Biochemist: The site on this globin from Nitrospirota mixes greasy leucines and methionines with charged arginines, lysines and glutamate. How does a small helical binder cover the former without stranding the latter away from water?

The target sequence: MSDVLKSFQRVRHQGLAEKFYEALLQADPRIKMMFKNTNFERQRELFVHGVLMLIEYANGKTLGEMAIKRLGELHSRRKMSVPPDLYPIWVNCLVETLAKLDPEFSPALDRQWRETLQKGLDVMTRMY

The starting minibinder, 63 residues long: EEEAIEELKELMEKFFKKFEKKFPDNDEAVFDFLAFLFYLLDEFYNGNPEVVEIFKDFLKKLK

The predicted pose of the binder on its target:
Amino acid sequence: MSDVLKSFQRVRHQGLAEKFYEALLQADPRIKMMFKNTNFERQRELFVHGVLMLIEYANGKTLGEMAIKRLGELHSRRKMSVPPDLYPIWVNCLVETLAKLDPEFSPALDRQWRETLQKGLDVMTRMY
Amino acid sequence: EEEAIEELKELMEKFFKKFEKKFPDNDEAVFDFLAFLFYLLDEFYNGNPEVVEIFKDFLKKLK
């Protein structure tokens, strides 16, 4: 099990999704508007699955490749039209939240998380 | 344990491809099935390896 996956499992039941969305909604007005009518109970579940999809993709798994293809299409101009310049904001909010929650968080783990997330997000950016 | 998760992932890949072929124009249903697969992976990683048998039983009902 990778260090990133271990980190995720340590914190996913410690309010990760809740604290993440608290930060995300304050990070950029475009994001706040996109979520104005959102059922956050449902959105928190989607968040957990989405993070696992990115981790699986970064580990070179076929299931992760299938997942990121579908996420990229969903976020593209053809569907939700989520501007890719929001992805760095999303990453910062997630990694800063992990830093607050994971007692084993370190500069090395910060770097590993960012590298892991970027792999799938680069694909999604190209699919925009 | 590691062999079980890899076997599960291979099975998931196989049946997801079949699901895509059966519903080629229903992106919502395809994504919902994919989200379900990742729900099961999350359960496995949280110490619930019984999801392997639950998934196998689910696939029997889809035939």

Structural biologist: Every structure and binding effect here is computed, not measured. The binder lays its first two helices across the site. Mutations are always in the binder, and each mutant is compared with the template, the best design so far.

Biochemist: Take L34F/Y45R. On helix 2, L34 lies against target M53, A67 and R70, and Y45 against target L5 and Q9. Is that a gain, a loss or neutral for binding?

Structural biologist: A large predicted loss, with no reliable pose. Phenylalanine may be too bulky for the leucine's slot, but the two mutations can't be separated here.

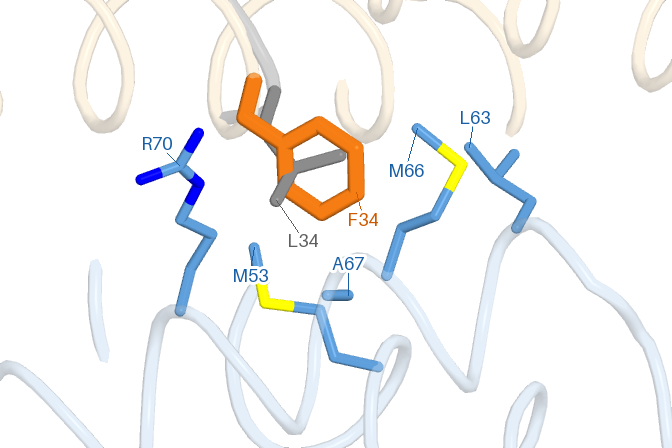
L34F near target M53, A67 and R70; in close-ups the old side chain is gray, the new one orange and target residues blue. These views use one predicted model apiece and draw its polar contacts as dashes; the discussion ignores those that don't recur across predictions.

Biochemist: F31N/L34V also changes F31, which touches target M53 and L71. Is it deleterious?

Structural biologist: Yes, predicted binding falls, and the placement is again uncertain. Shrinking both side chains may leave too little covering target M53.

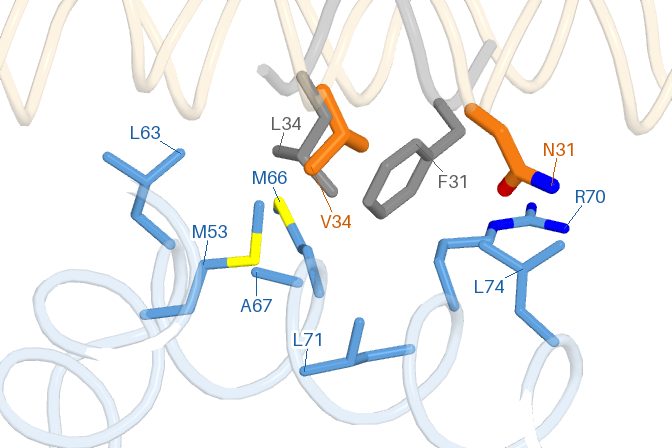
L34V and F31N, with target M53, A67, R70 and L71.

Biochemist: K9L/F31N alters that phenylalanine along with K9, on helix 1, which forms a salt bridge with target E56. If built, would it beat the template?

Structural biologist: Most likely, yes, and it becomes the template. L9 rests against target K61, while N31 only grazes target R70. Binder F38 gains target H49 and binder L41 gains target E56, though binder D42 packs less against target R12. Leucine may suit the hydrocarbon stem of K61 better than another positive charge, but neither mutation can take sole credit.

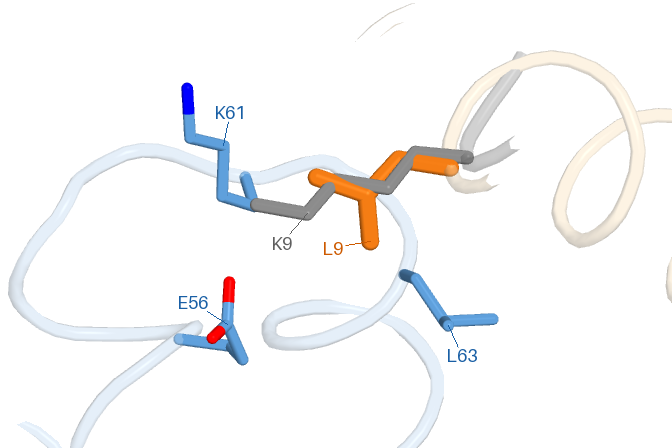
K9L, with target E56, K61 and L63.

Biochemist: V30 leans on target R70. Does V30I give the target a stronger partner?

Structural biologist: No, an equivalent one in the prediction. Isoleucine touches the same arginine, so its extra carbon apparently adds little. V30 stays.

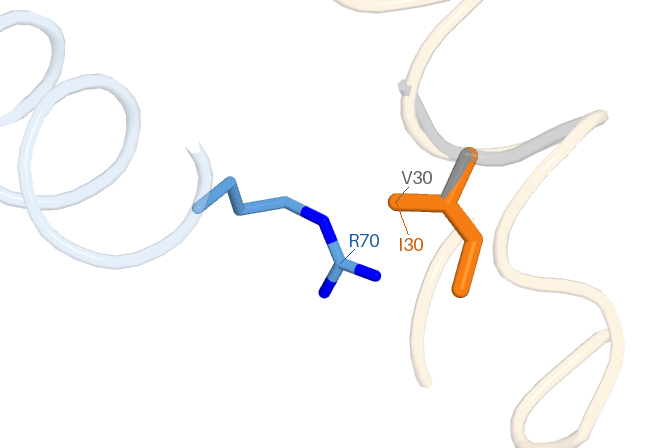
V30I beside target R70.

Biochemist: On helix 1, M12 contacts target L63 and E20 pairs with target R70. How would you label M12V/E20Y?

Structural biologist: A predicted loss. V12 still reaches L63, but Y20 finds no lasting partner. The binder shifts, with helix 1 gaining contacts at target M1, Q9 and E56 and giving some up at K61 and M66. Losing the salt bridge may contribute, as may the shorter valine.

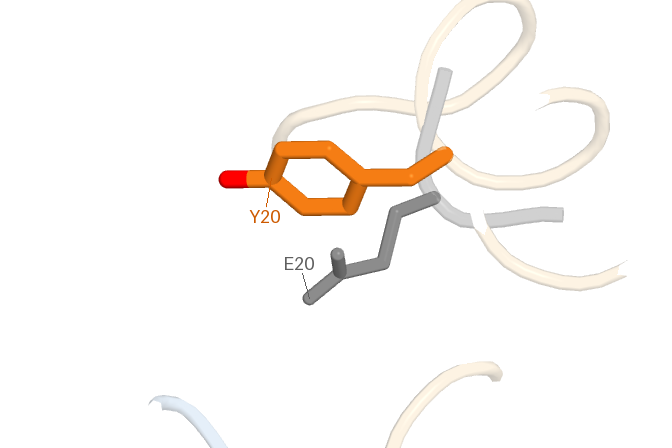
E20Y, with the old binder laid onto the new pose and no target residue near enough to draw.

Biochemist: D42, on helix 2, forms a salt bridge with target R12 and touches target L52. Does D42L harm binding?

Structural biologist: No, it is predicted to be neutral. Leucine nestles against target R12, V48 and L52, and binder L41 picks up L52, while binder F38 loses target H49. Nonpolar contact seems to repay the lost charge pair, but the template is unchanged.

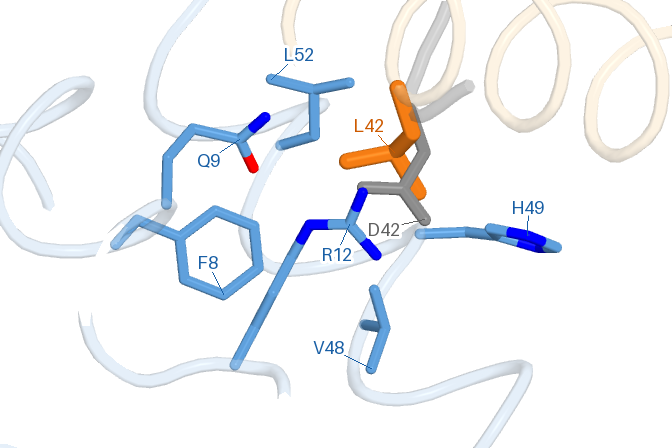
D42L, with target R12, V48 and L52.

Biochemist: E20T/N31Y replaces the glutamate paired with target R70 and the asparagine grazing it. Would that outdo the template?

Structural biologist: Probably not; it is expected to fall short. T20 hardly reaches R70, and Y31 settles on target L74. Both mutants lacking the E20 salt bridge do worse, which suggests it matters, although each carries a second mutation.

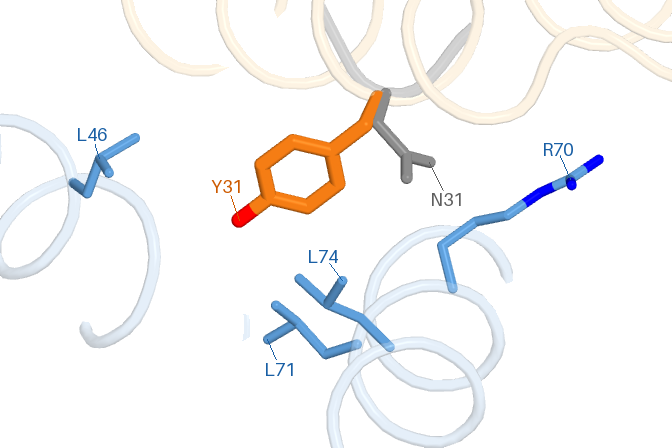
N31Y, with target R70, L71 and L74.

Biochemist: Consider L9N/V30E/F38N/Y45F. L9 touches target K61, and V30 target R70. F38 sits among target H49, L52, M53, E56, L63 and A67. Y45 meets target L5, Q9 and L52 and hydrogen-bonds to E56. Is this a stronger partner?

Structural biologist: No, a far weaker one by prediction, with no dependable pose. Swapping the central phenylalanine for a small polar group is a likely cause, but any of the four could contribute.

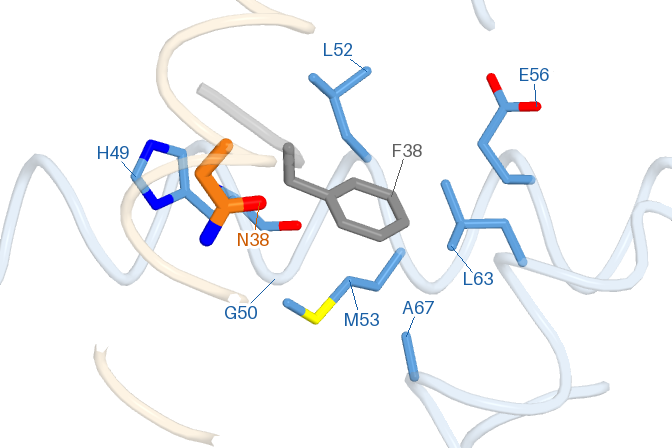
F38N, with the mutant laid onto the earlier design's pose, near target H49, L52, M53, L63 and A67.

Biochemist: Y45R by itself replaces that tyrosine, with its packing and its hydrogen bond to target E56. Gain, loss or neutral?

Structural biologist: Neutral, as modelled, so Y45 stays. Arginine keeps target L5 and forms a salt bridge with E56, plausibly standing in for the hydroxyl. Binder Y39 takes over target H49 from F38, and binder L34 loses target M53. This casts suspicion on L34F in the first mutant, though that had a different template.

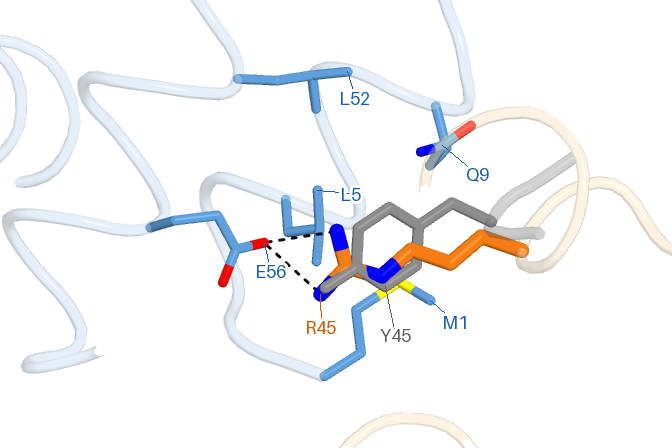
Y45R, with target L5, Q9, L52 and E56.

Biochemist: L41, on helix 2, lies against target E56. Is L41E deleterious?

Structural biologist: Yes, severely so in the prediction, and no convincing complex emerges. A carboxylate there would probably be repelled by E56 and be costly to shield from water.

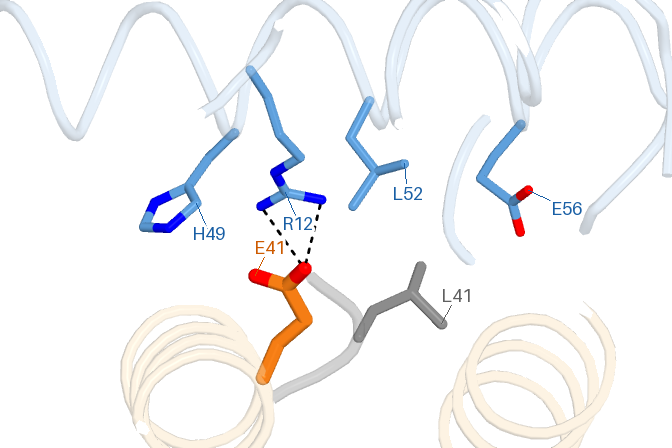
L41E, with target R12, H49, L52 and E56.

Biochemist: N31 just brushes target R70. If N31D were made, would it beat the template?

Structural biologist: Probably not; they are predicted to be even. Aspartate forms a salt bridge with R70, and binder F16 gains contact with it too. Binder E20 already pairs with that arginine, so another acid may add little. N31 stays.

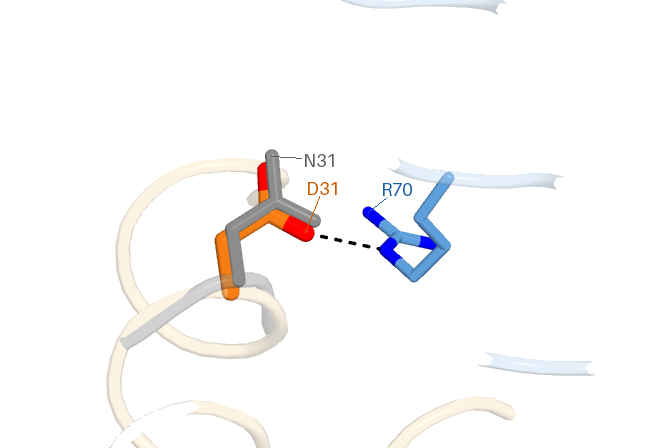
N31D beside target R70.

Biochemist: F38K changes only the ring surrounded by target H49, L52, M53, E56, L63 and A67. Does the target get a stronger partner?

Structural biologist: No, a much weaker one is predicted, and the binder has no trustworthy placement. Lysine presumably fills this largely greasy hollow poorly while burying a charge in it.

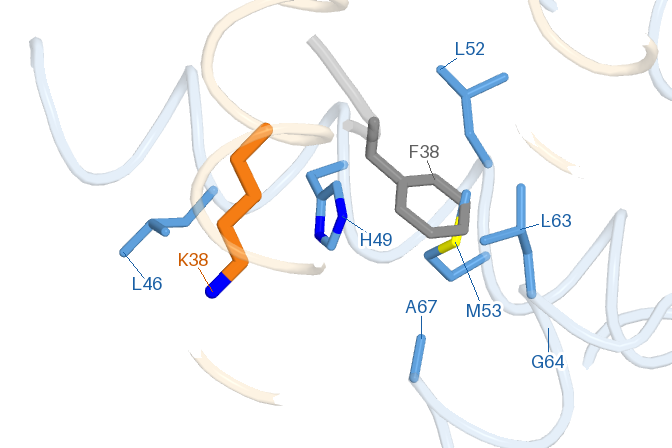
F38K, with target H49, L52, M53, L63 and A67.

Biochemist: Y45 covers target L5, Q9 and L52 and bonds to E56. Which label goes on Y45W?

Structural biologist: Loss, according to the model. Tryptophan lies against target F8, R12 and V48 instead, and the binder moves, with helix 1 trading contacts at target K61 and M66 for M1 and Q9. Tyrosine and arginine both make a polar link to E56, and the bulkier ring's failure to do so may be the cost.

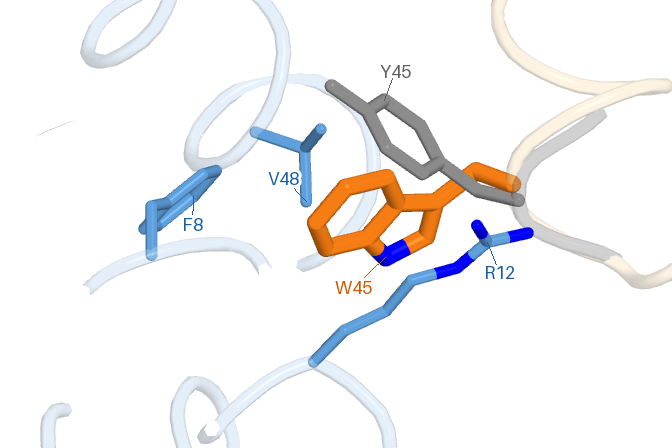
Y45W, with the old binder laid onto the new pose, near target F8, R12 and V48.

Biochemist: Does N31Q, lengthening the amide that skims target R70, hurt binding?

Structural biologist: Yes, it is predicted to be deleterious. Glutamine makes only glancing contact with target L74. Such sparse contacts don't explain the drop.

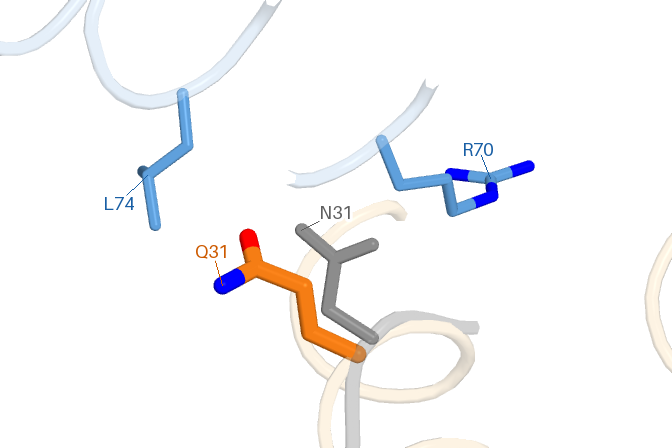
N31Q, with target R70 and L74.

Biochemist: A35, on helix 2, scarcely reaches target H49. Would A35H come out ahead of the template?

Structural biologist: Most likely, yes, by the prediction, and it is carried forward. Histidine packs against target L46, H49 and M53 and hydrogen-bonds to H49. It seems to fill space that alanine left empty while offering a polar partner to the target's histidine.

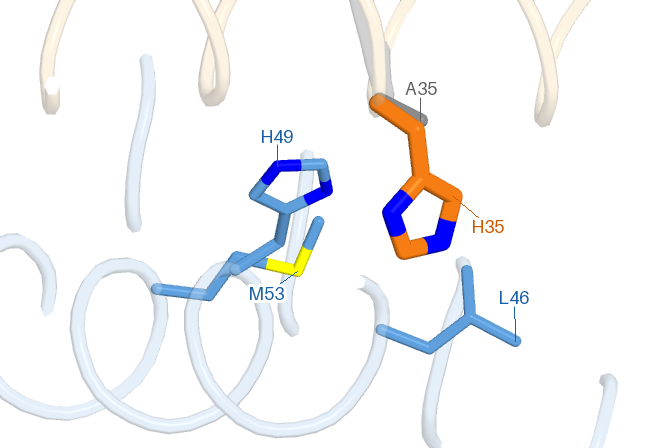
A35H, with target L46, H49 and M53.

Biochemist: E6L/H35N/F38Y/Y45W changes that histidine, the salt bridge from E6 to target K61, F38 in its hollow, and Y45 with its bond to target E56. A stronger partner?

Structural biologist: No, its computed binding is far weaker. L6 touches target M1, N35 has no persistent contact, Y38 keeps only target H49 and M53, and W45 again meets target F8, R12 and V48. Other contacts with target E56, K61 and M66 go too. Y45W was already unfavorable alone, and the poorer fit at 35 and 38 probably compounds it.

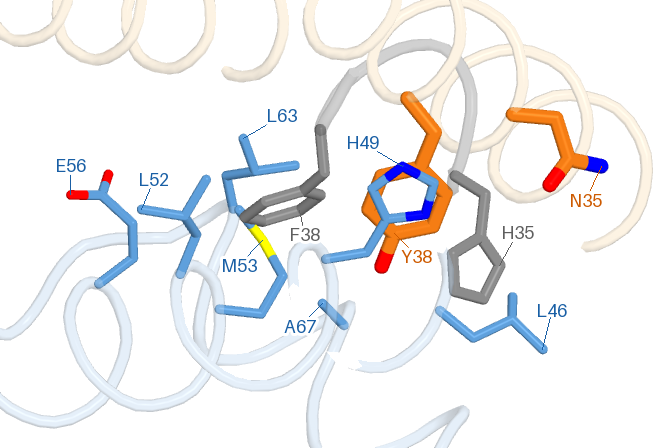
F38Y and H35N, with target L46, H49, L52, M53, L63 and A67.

Biochemist: In I5E/F16L/D42L/N46D, I5 has no regular partner and F16 rests on target M66. D42 pairs with target R12 and touches L52, and N46 is only just within reach of target Q9, R12 and H13. Gain, loss or neutral?

Structural biologist: A predicted gain, making it the template. L42 packs against target R12, V48 and L52, while D46 takes over the R12 salt bridge and hydrogen-bonds to target Q9 and H13. L16 keeps M66, binder N31 now hydrogen-bonds to target R70, and binder L41 adds L52. E5 sits near the like charge of target E56, hardly an obvious help. D42L alone was neutral on an earlier template, so the benefit may come from adding its packing while retaining a charge pair, though no mutant isolates that.

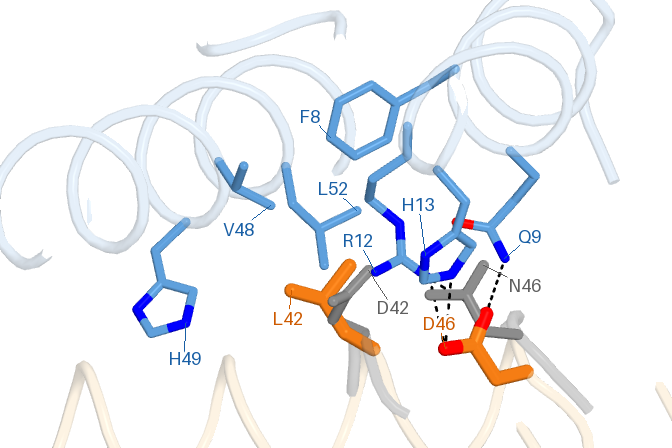
D42L and N46D, with target Q9, R12, H13, V48 and L52.

Biochemist: E6 forms a salt bridge with target K61. Is E6D deleterious?

Structural biologist: No, it is computed to be neutral. The shorter acid still pairs with K61, so length seems unimportant here. E6 stays.

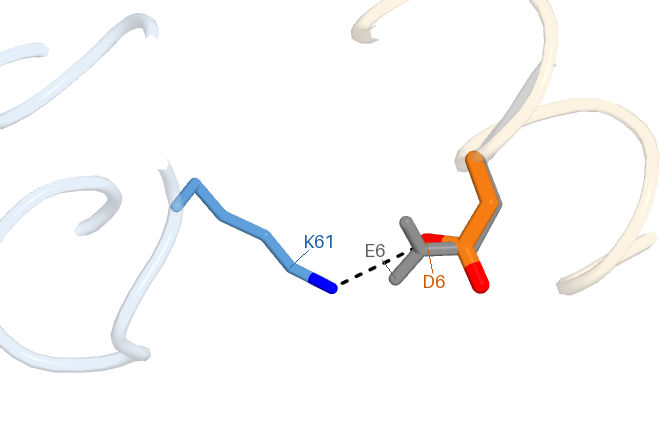
E6D beside target K61.

Biochemist: K17, on helix 1, lies along target M66. If built, would K17R beat the template?

Structural biologist: Probably not; the prediction has them level. Arginine makes the same contact, presumably through a similar hydrocarbon stem, and K17 stays.

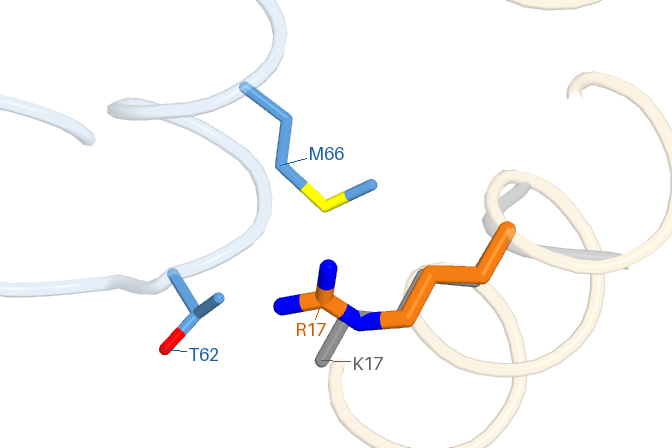
K17R, with target T62 and M66.

Biochemist: Which design is best overall?

Structural biologist: The one carrying I5E/K9L/F16L/F31N/A35H/D42L/N46D. It is predicted to bind far better than the start, with a confidently modelled interface.

Its sequence: EEEAEEELLELMEKFLKKFEKKFPDNDEAVNDFLHFLFYLLLEFYDGNPEVVEIFKDFLKKLK

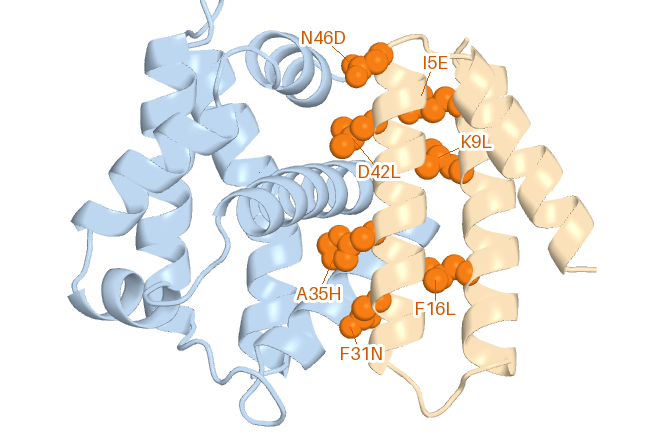
The whole final complex, with the target pale blue, the binder pale orange and side chains that differ from the start as orange spheres.

Biochemist: So what does this target want from a binder?

Structural biologist: The predictions favor a nonpolar core on helix 2, with phenylalanine at binder position 38 and leucines at 34 and 41, covering target L52, M53, L63 and A67. Histidine at 35 extends it to target L46 and H49. Position 45 suits tyrosine or arginine, both able to engage target E56. On helix 1, binder L9, M12 and L16 cover target K61, L63 and M66.

Around that core, the best design sets acids against positive charges: binder E6 with target K61, E20 and D27 with target R70, and D46 with target R12, beside a leucine at binder position 42. Asparagine or aspartate serves at 31.

The predictions argue against lysine at 38, glutamate at 41, tryptophan at 45 and glutamine at 31. Less certainly, since those mutations never come alone, they also disfavor resizing L34 or removing the acid at 20.